User: What is the target, and where does the binder sit on it?

Model: The target is UPF0301 protein BEN30_10185, from Alphaproteobacteria. The site combines hydrophobic side chains from strands and helices with loops that offer charged groups and exposed backbone. All structures and binding outcomes here are computed, not measured.

User: The binder is a 64-residue minibinder.

Target sequence: MTIQTSNSPYFVGHLLVAMPGMSDSRFSKSVIYVCAHNDEGAMGLVINQPMKEITFPDLLDQLNLVQTDPGAAVSIQFGGPVEQGRGFVLHSVDYVHDATLVVDGQVALTGTVDILQDIADGRGPKERILALGYAGWGPGQLDDEILANGWLTVEADANIVFSVEPEQKWLSALAKLGIDQSLLSETAGHA

Starting binder sequence: QESSEPYKIYFEKSDEDLEELFEELDRRSRRLDDDDDDGDDEERARLRFFRLLRSALEEQRRQQ

Folding the sequences together gives this model.
């Protein structure tokens, strides 16, 4: 038996996979990519909830940017409940500038306008998703939620973050842990 | 009626604007220590998020 201490492992570069019994309905069946985690808290982005009411051209128009590459496309996700208009791009590490956080060897985070202009001009990162809004946890809060079986954790990979269709990401993350959806008996006995 | 308000989207315009945001949030954090309104949970979440982002970026720079 291992006793959790104040030195709990950090989950930067992991996916949080909402358990079927997740009590916060805002995160039901959500998958969150963890961008930062330390003793002061954690921050992450939901990556599997597309926002169909807004398109990349709509976003560019609002920011007074012009798309010169007609093939430029960005999947826009509901990133979480905090500051729901605040945008960030999760993207491949072939694109890095001073305000880009390289989260792990495969995923980076940028929240400045220049990445949108670069994408719109065909000079952006090869893989990218845009999140509007974000999730945050206070000190120890994420660890407590994991211990209370709110989330499963799994190391991210670029395929799940960027390539798997949003509606398949939850199952794909479970499969990476060797978990069949049917093994989550609480799904059928949920009360 | 067809009226709908556009979805309002924010990105920081530059690294300089991001630094100013960090400094603004630092000032707001000090004001919250004055027993101010505790009903602003979203602002506290926003402060924490950007403080974590700033901390992660600073750590990355130290390692390069």
């Amino acid at each position: 038996m291992t006793i959790q201490t104040s030195n709990s492992p950090y989950f930067v570069g992991h996916l949080l996979v909402a358990m079927p019994g997740m009590s916060d309905s805002r995160f039901s069946k959500s998958v969150i990519y963890v961008c930062a985690h330390n003793d002061e808290g954690a921050m992450g982005l939901v990556i599997n909830q597309p926002m169909k009411e807004i398109t990349f051209p709509d976003l560019l128009d609002q920011l007074n940017l012009v798309q010169t590459d007609p093939g430029a496309a960005v999947s826009i996700q509901f990133g979480g409940p905090v500051e729901q208009g605040r945008g960030f791009v999760l993207h491949s590490v072939d694109y890095v500038h001073d305000a880009t956080l390289v989260v792990d060897g495969q995923v980076a985070l940028t929240g400045t306008v220049d990445i949108l202009q670069d994408i719109a001009d065909g000079r952006g990162p090869k893989e990218r998703i845009l999140a509007l809004g974000y999730a945050g946890w206070g000190p120890g809060q994420l660890d407590d939620e994991i211990l209370a079986n709110g989330w499963l954790t799994v190391e991210a990979d670029a395929n799940i973050v960027f390539s798997v269709e949003p509606e398949q990401k939850w199952l794909s993350a479970l499969a990476k842990l060797g978990i069949d959806q049917s093994l989550l008996s609480e799904t059928a006995g949920h009360a | 009626q067809e009226s709908s308000e556009p979805y309002k989207i924010y990105f920081e315009k530059s690294d300089e604007d991001l630094e100013e945001l960090f400094e603004e949030l630092d000032r707001r954090s000090r004001r919250l220590d004055d027993d101010d309104d505790d009903g602003d949970d979203e602002e506290r979440a926003r402060l924490r998020f950007f403080r974590l982002l700033r901390s992660a970026l600073e750590e990355q720079r130290r390692q390069q």

How do they meet?

Model: A binder loop, from Tyr7 to Glu12, hydrogen-bonds to the target's backbone and tucks Phe11 into a hydrophobic pocket. The binder's second helix lies across target Met43, Phe88, Leu101 and Tyr134. Each trial makes replacements in the template, meaning the best design so far, and is compared with it.

User: Tell me if F11V+R46M compromises binding.

Model: No, predicted binding is about the same, so the template stays. The smaller binder Val11 loses target Phe88, Val89, Gly111 and Leu130, but keeps Val113 and Leu116 and gains Leu63. Binder Met46 still lies against target Glu83, without arginine's salt bridge. The contacts don't explain why these losses are tolerated.

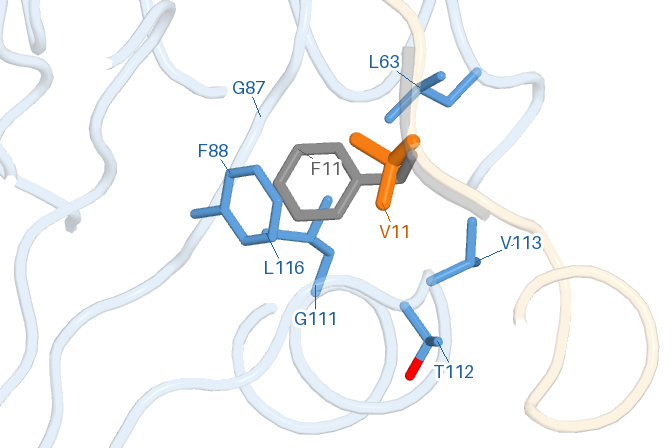
Binder F11V, with the old side chain gray, the new one orange, and target residues including Leu63, Phe88 and Val113 blue. These views use one predicted model apiece and draw its polar contacts as dashes; the description keeps to bonds found in a majority of the models.

User: Is the interaction with the target likely to be reinforced by F11W+F49M?

Model: No, it is predicted to be undermined. Binder Trp11 keeps the pocket contacts and adds target Leu63, while binder Met49 retains target Met43, Phe88 and Tyr134. However, binder Phe50 loses target Phe88, and binder Leu52 and Leu53 lose target Met43, suggesting a less snugly seated helix.

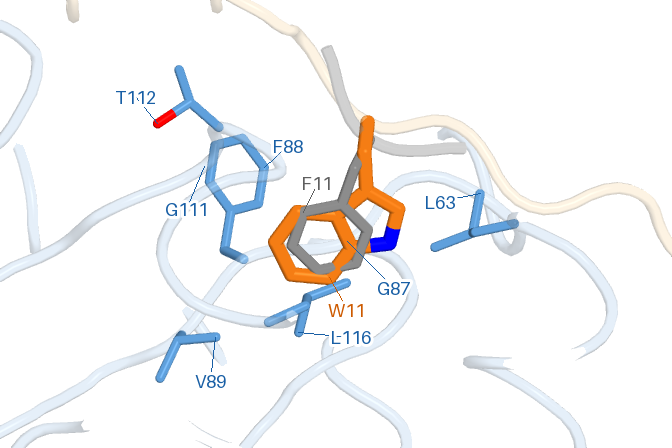
Binder F11W among target Leu63, Phe88, Val89 and Leu116.

User: In terms of binding, is F11W+F50Y an improvement or a regression over the template?

Model: A predicted regression. Binder Trp11 adds hydrogen bonds to the backbone of target Gly111 and Thr112. In the second helix, binder Phe50 rests on target Arg86 and Phe88, whereas its tyrosine replacement hydrogen-bonds to target Glu83 and Arg86. Polar bonds, which compete with water, may not repay the lost packing.

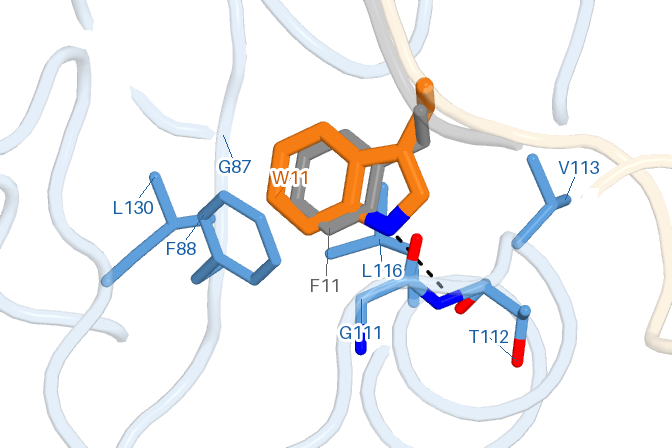
Binder F11W with target Phe88, Gly111, Thr112 and Leu130.

User: Tell me if E12Q+F50I compromises binding.

Model: Yes, predicted binding is severely compromised. Binder Gln12 keeps its backbone hydrogen bonds but, being neutral, loses the salt bridge to target Arg86. Binder Ile50 finds no lasting contact, and binder Leu53 leaves target Met43 and Phe88. Losing both charge pairing and hydrophobic cover plausibly explains the drop.

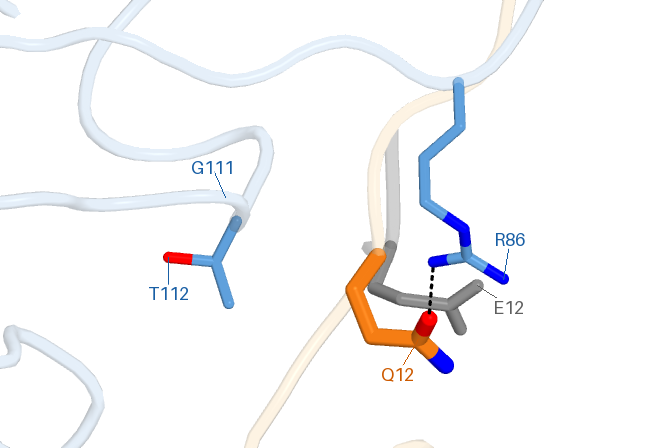
Binder E12Q beside target Arg86, Gly111 and Thr112.

User: Is the interaction likely to be reinforced by F11W+D36P?

Model: Yes, it is predicted to be reinforced, and this becomes the template. The larger ring of binder Trp11 reaches target Leu63, and the residue hydrogen-bonds to the backbone of target Gly111 and Thr112. Binder Phe50 also gains target Tyr134. Binder position 36 lies in a loop with no stable target contact before or after, though proline may stiffen that loop. Neither replacement can be credited alone.

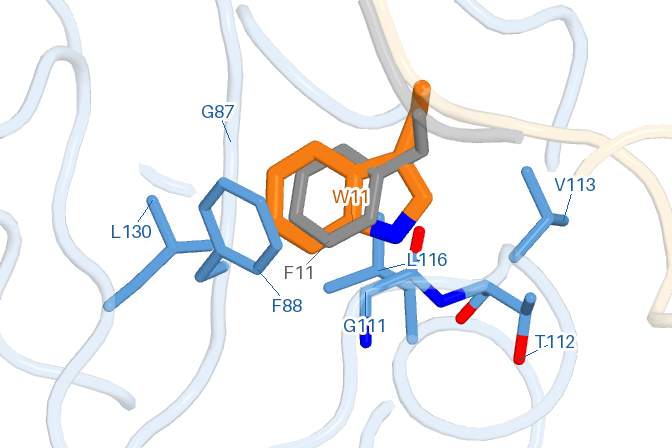
Binder F11W surrounded by target Gly87, Gly111, Thr112 and Val113.

User: Is E12P+F49M an improvement or a regression over this template?

Model: A regression in modelled binding. Binder Pro12 keeps a backbone hydrogen bond to target Val113 but cannot form the salt bridge with target Arg86. Binder Met49 holds target Met43 and Tyr134 while losing Phe88. A flexible chain may cover this patch less well than a flat ring.

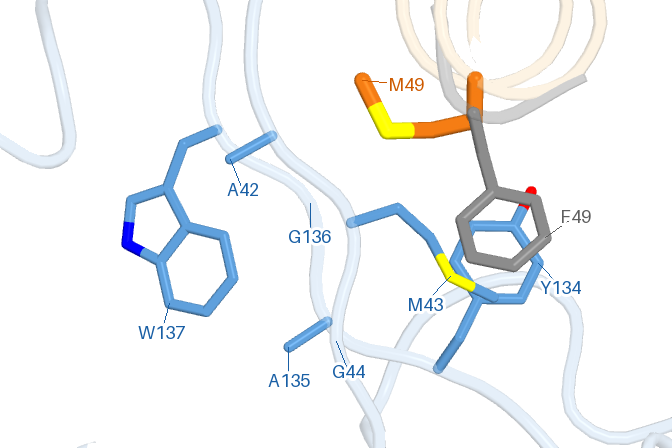
Binder F49M near target Met43, Tyr134 and Trp137.

User: Tell me if L18G+L57F compromises binding.

Model: Yes, predicted binding is far worse. In the template, binder Leu18 in the first helix touches target Thr112, and binder Leu57 in the second touches target Ala99 and Leu101. The variant cannot be placed reliably, so its contacts are unknown. Glycine might destabilize its helix, or phenylalanine might fit poorly.

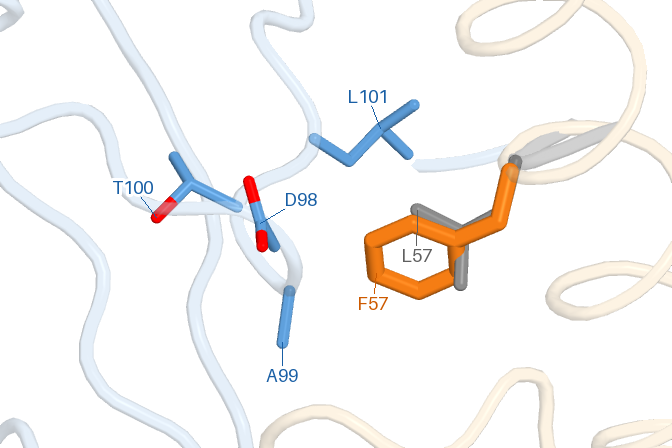
Binder L57F with target Asp98, Ala99, Thr100 and Leu101.

User: Is the interaction likely to be reinforced by A45T+R46M+F49M?

Model: No, it is expected to be greatly undermined. Binder Thr45 meets target Val82 as alanine does, but binder Met46 gives up the salt bridge to target Glu83. Binder Met49 trades target Phe88 for Ala42 and Gly136. Binder Phe50 loses that same target ring, and binder Trp11 loses its hydrogen bonds, so the disturbance seems to spread beyond the helix.

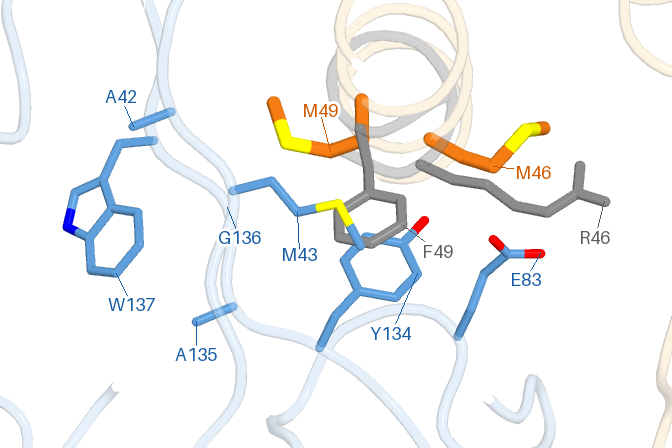
Binder F49M+R46M with target Ala42, Met43, Glu83 and Tyr134.

User: In terms of binding, is K8V+R46K+L57Q an improvement or a regression?

Model: A large predicted regression. Binder loop position 8 only grazes the target either way, and binder Lys46 preserves the salt bridge to target Glu83. The clearest change is at binder Gln57, which exchanges leucine's packing against target Ala99 and Leu101 for a hydrogen bond to the Ala99 backbone. That patch may prefer a nonpolar partner, though the replacement isn't isolated.

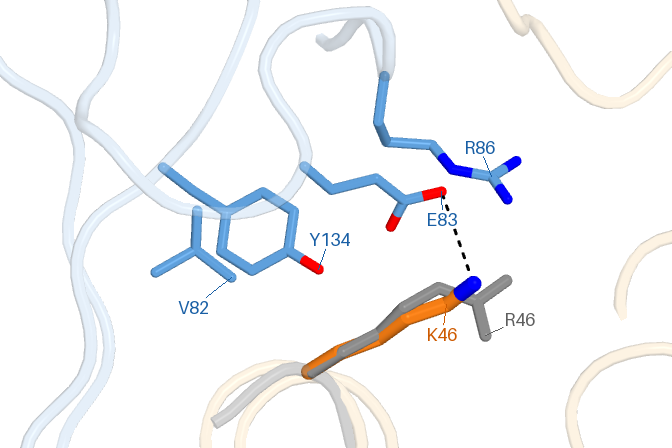
Binder R46K beside target Val82, Glu83, Arg86 and Tyr134.

User: Tell me if S14G+D15A+L52I compromises binding.

Model: It doesn't; it strengthens predicted binding, and this becomes the template. Binder Gly14, like serine, just brushes target Thr112. In the first helix, binder Ala15 removes a negative charge near target Asp98. Binder Ile52 keeps target Gly41, Ala42 and Met43 and adds Glu40, which binder Arg51 now touches too. Less repulsion and extra packing may together outweigh the hydrogen bonds that binder Trp11 loses.

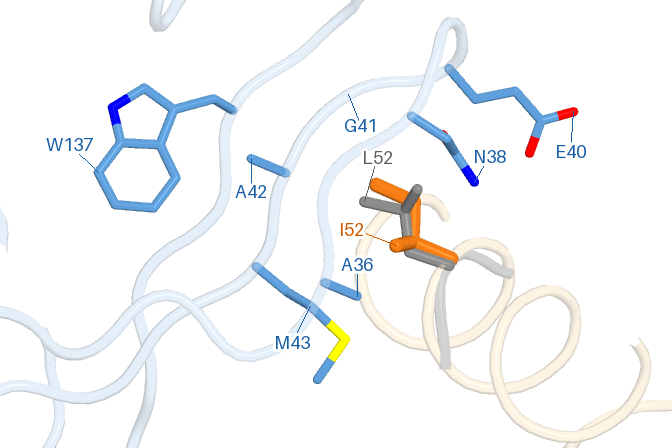
Binder L52I with target Glu40, Gly41, Ala42 and Met43.

User: Is the interaction likely to be reinforced by R46I+F49M+S55K?

Model: No, the prediction is a weaker interaction. In the second helix, binder Lys55 gains a salt bridge to target Asp39, while binder Ile46 loses the one to target Glu83. Binder Met49 keeps its partners, yet binder Phe50 loses target Phe88, and binder Ile52 and Leu53 lose target Met43. The new charge pair apparently cannot cover these losses.

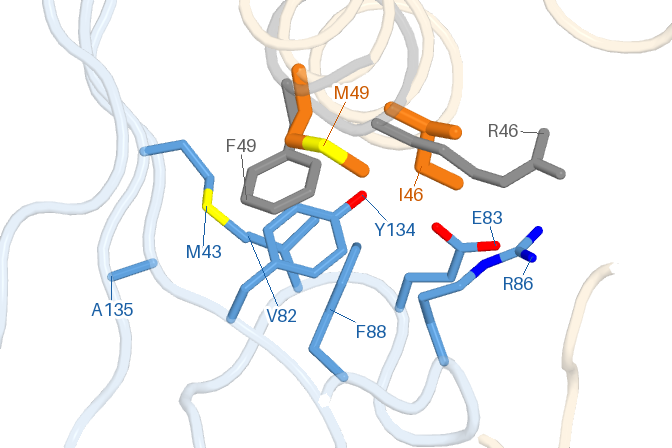
Binder F49M+R46I with target Met43, Glu83, Phe88 and Tyr134.

User: Is E12P+F49M+S55K an improvement or a regression over the template?

Model: A regression in computed binding. Binder Lys55 again pairs with target Asp39, and binder Met49 keeps phenylalanine's partners. Binder Pro12 touches target Thr112 but forfeits the salt bridge to target Arg86. Binder Tyr7 and Tyr10 also lose hydrogen bonds to target Gln84 and Gly87, respectively, suggesting a less well aligned loop.

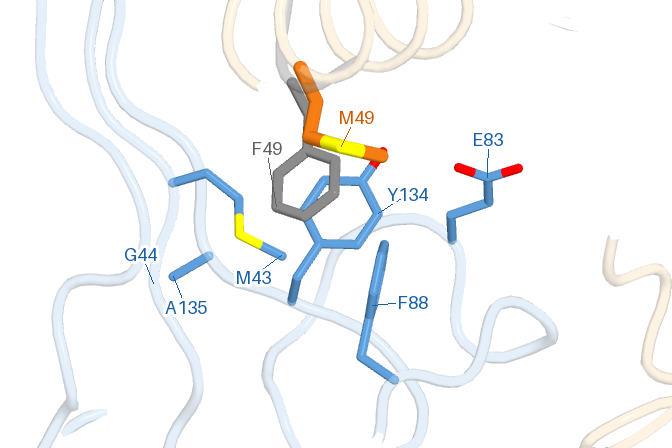
Binder F49M among target Met43, Phe88 and Tyr134.

User: Tell me if L18V+A45L+R46L compromises binding.

Model: Yes, predicted binding falls sharply. In the template, binder Leu18 skims target Ala99, binder Ala45 sits against target Val82, and binder Arg46 pairs with target Glu83. No dependable bound arrangement emerges for the variant. Crowding at position 45 and the lost charge at 46 are possible causes, but there are no contacts to confirm them.

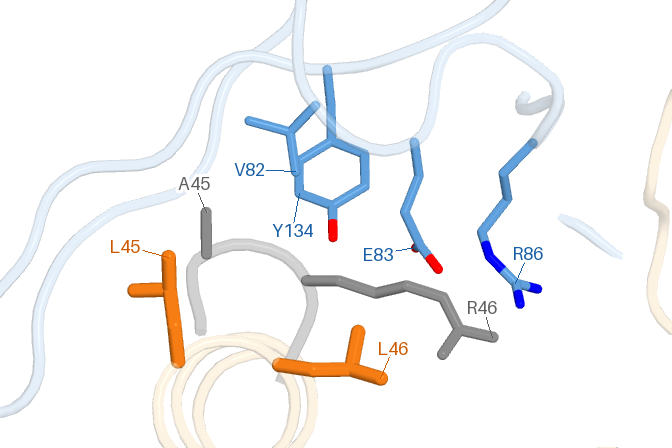
Binder R46L+A45L with target Val82, Glu83, Arg86 and Tyr134.

User: Is the interaction likely to be reinforced by I9Q+Y10K+K13R?

Model: No, it is predicted to stay much as it is, and the template is kept. Binder Gln9 loses target Ile54 but hydrogen-bonds to the backbone of target Gln84. Binder Lys10 gives up tyrosine's packing and its backbone bond to target Gly87. Binder Arg13 forms backbone bonds with target Val113 and Asp114, which lysine hardly reaches. Gains and losses along the loop seem to cancel.

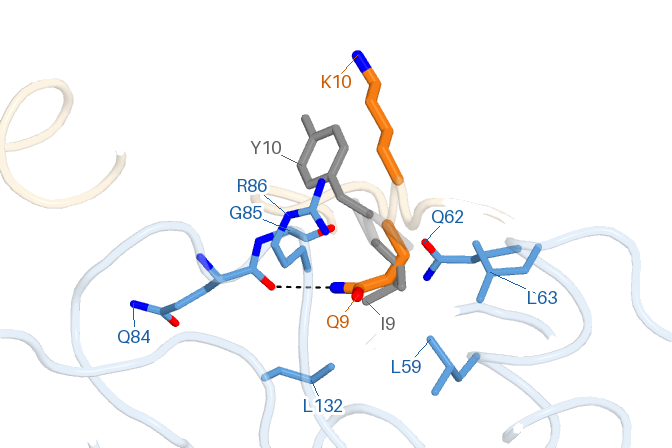
Binder I9Q+Y10K with target Leu59, Leu63, Gln84, Gly85 and Arg86.

User: In terms of binding, is R48Q+F50Y+L53T an improvement or a regression?

Model: A steep predicted regression. Binder Gln48 swaps contact with target Gly138 for a hydrogen bond to the backbone of target Glu40. Binder Tyr50 hydrogen-bonds to target Arg86 instead of packing against target Arg86, Phe88 and Tyr134. Binder Thr53 loses target Phe88 and scarcely reaches Met43. This helix face probably becomes too polar for the surface beneath it.

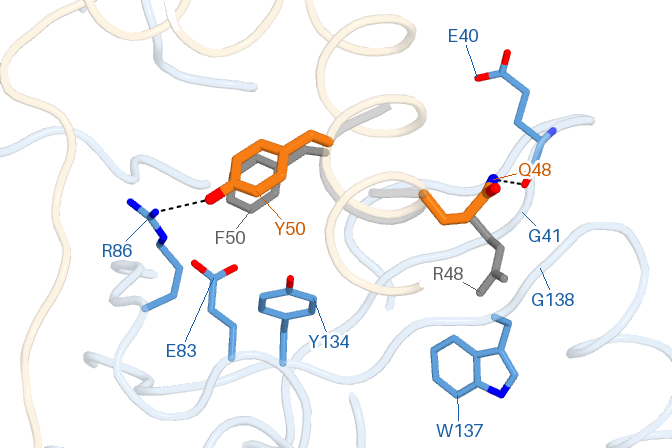
Binder F50Y+R48Q with target Glu40, Arg86, Tyr134 and Gly138.

User: Which design is best overall?

Model: The one carrying F11W+S14G+D15A+D36P+L52I. It is predicted to bind better than the starting design, and its interface is modelled with confidence.

Final binder sequence: QESSEPYKIYWEKGAEDLEELFEELDRRSRRLDDDPDDGDDEERARLRFFRILRSALEEQRRQQ

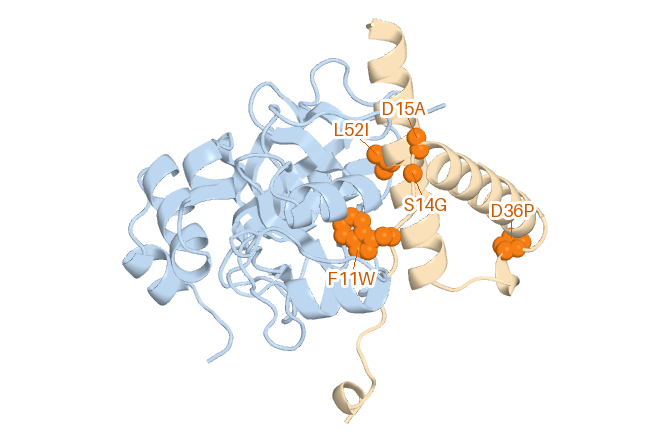
The whole final complex, with the target pale blue, the binder pale orange, and side chains that differ from the start as orange spheres.

User: What does this target want from a binder?

Model: The predictions favor an anchored loop beside a closely packed hydrophobic helix. Because replacements come in groups, the preferences at single positions are inferences.

In the binder's loop, Tyr7, Ile9 and Tyr10 supply packing and backbone hydrogen bonds, with some tolerance for polar residues at 9 and 10. Position 11 suits a hydrophobic side chain: the best design has tryptophan, though that alone doesn't guarantee a gain. Glutamate at 12 pairs with target Arg86, and every variant lacking it fares worse.

On the binder's second helix, the predictions favor phenylalanine at 49 and 50, with aliphatic residues at 52, 53 and 57, covering target Met43, Phe88, Leu101 and Tyr134. Small binder Ala45 fits against target Val82. Binder Arg46 complements target Glu83, although one variant loses that salt bridge without a net cost. A neutral binder residue at 15, near target Asp98, accompanies a gain, as do glycine at 14 and proline at 36.

The binder changes to avoid, on these predictions, are methionine at 49, tyrosine or isoleucine at 50, larger residues at 45, polar residues at 53 or 57, and glycine at 18 combined with phenylalanine at 57. New hydrogen bonds or salt bridges on the helix repeatedly fail to make up for lost hydrophobic packing.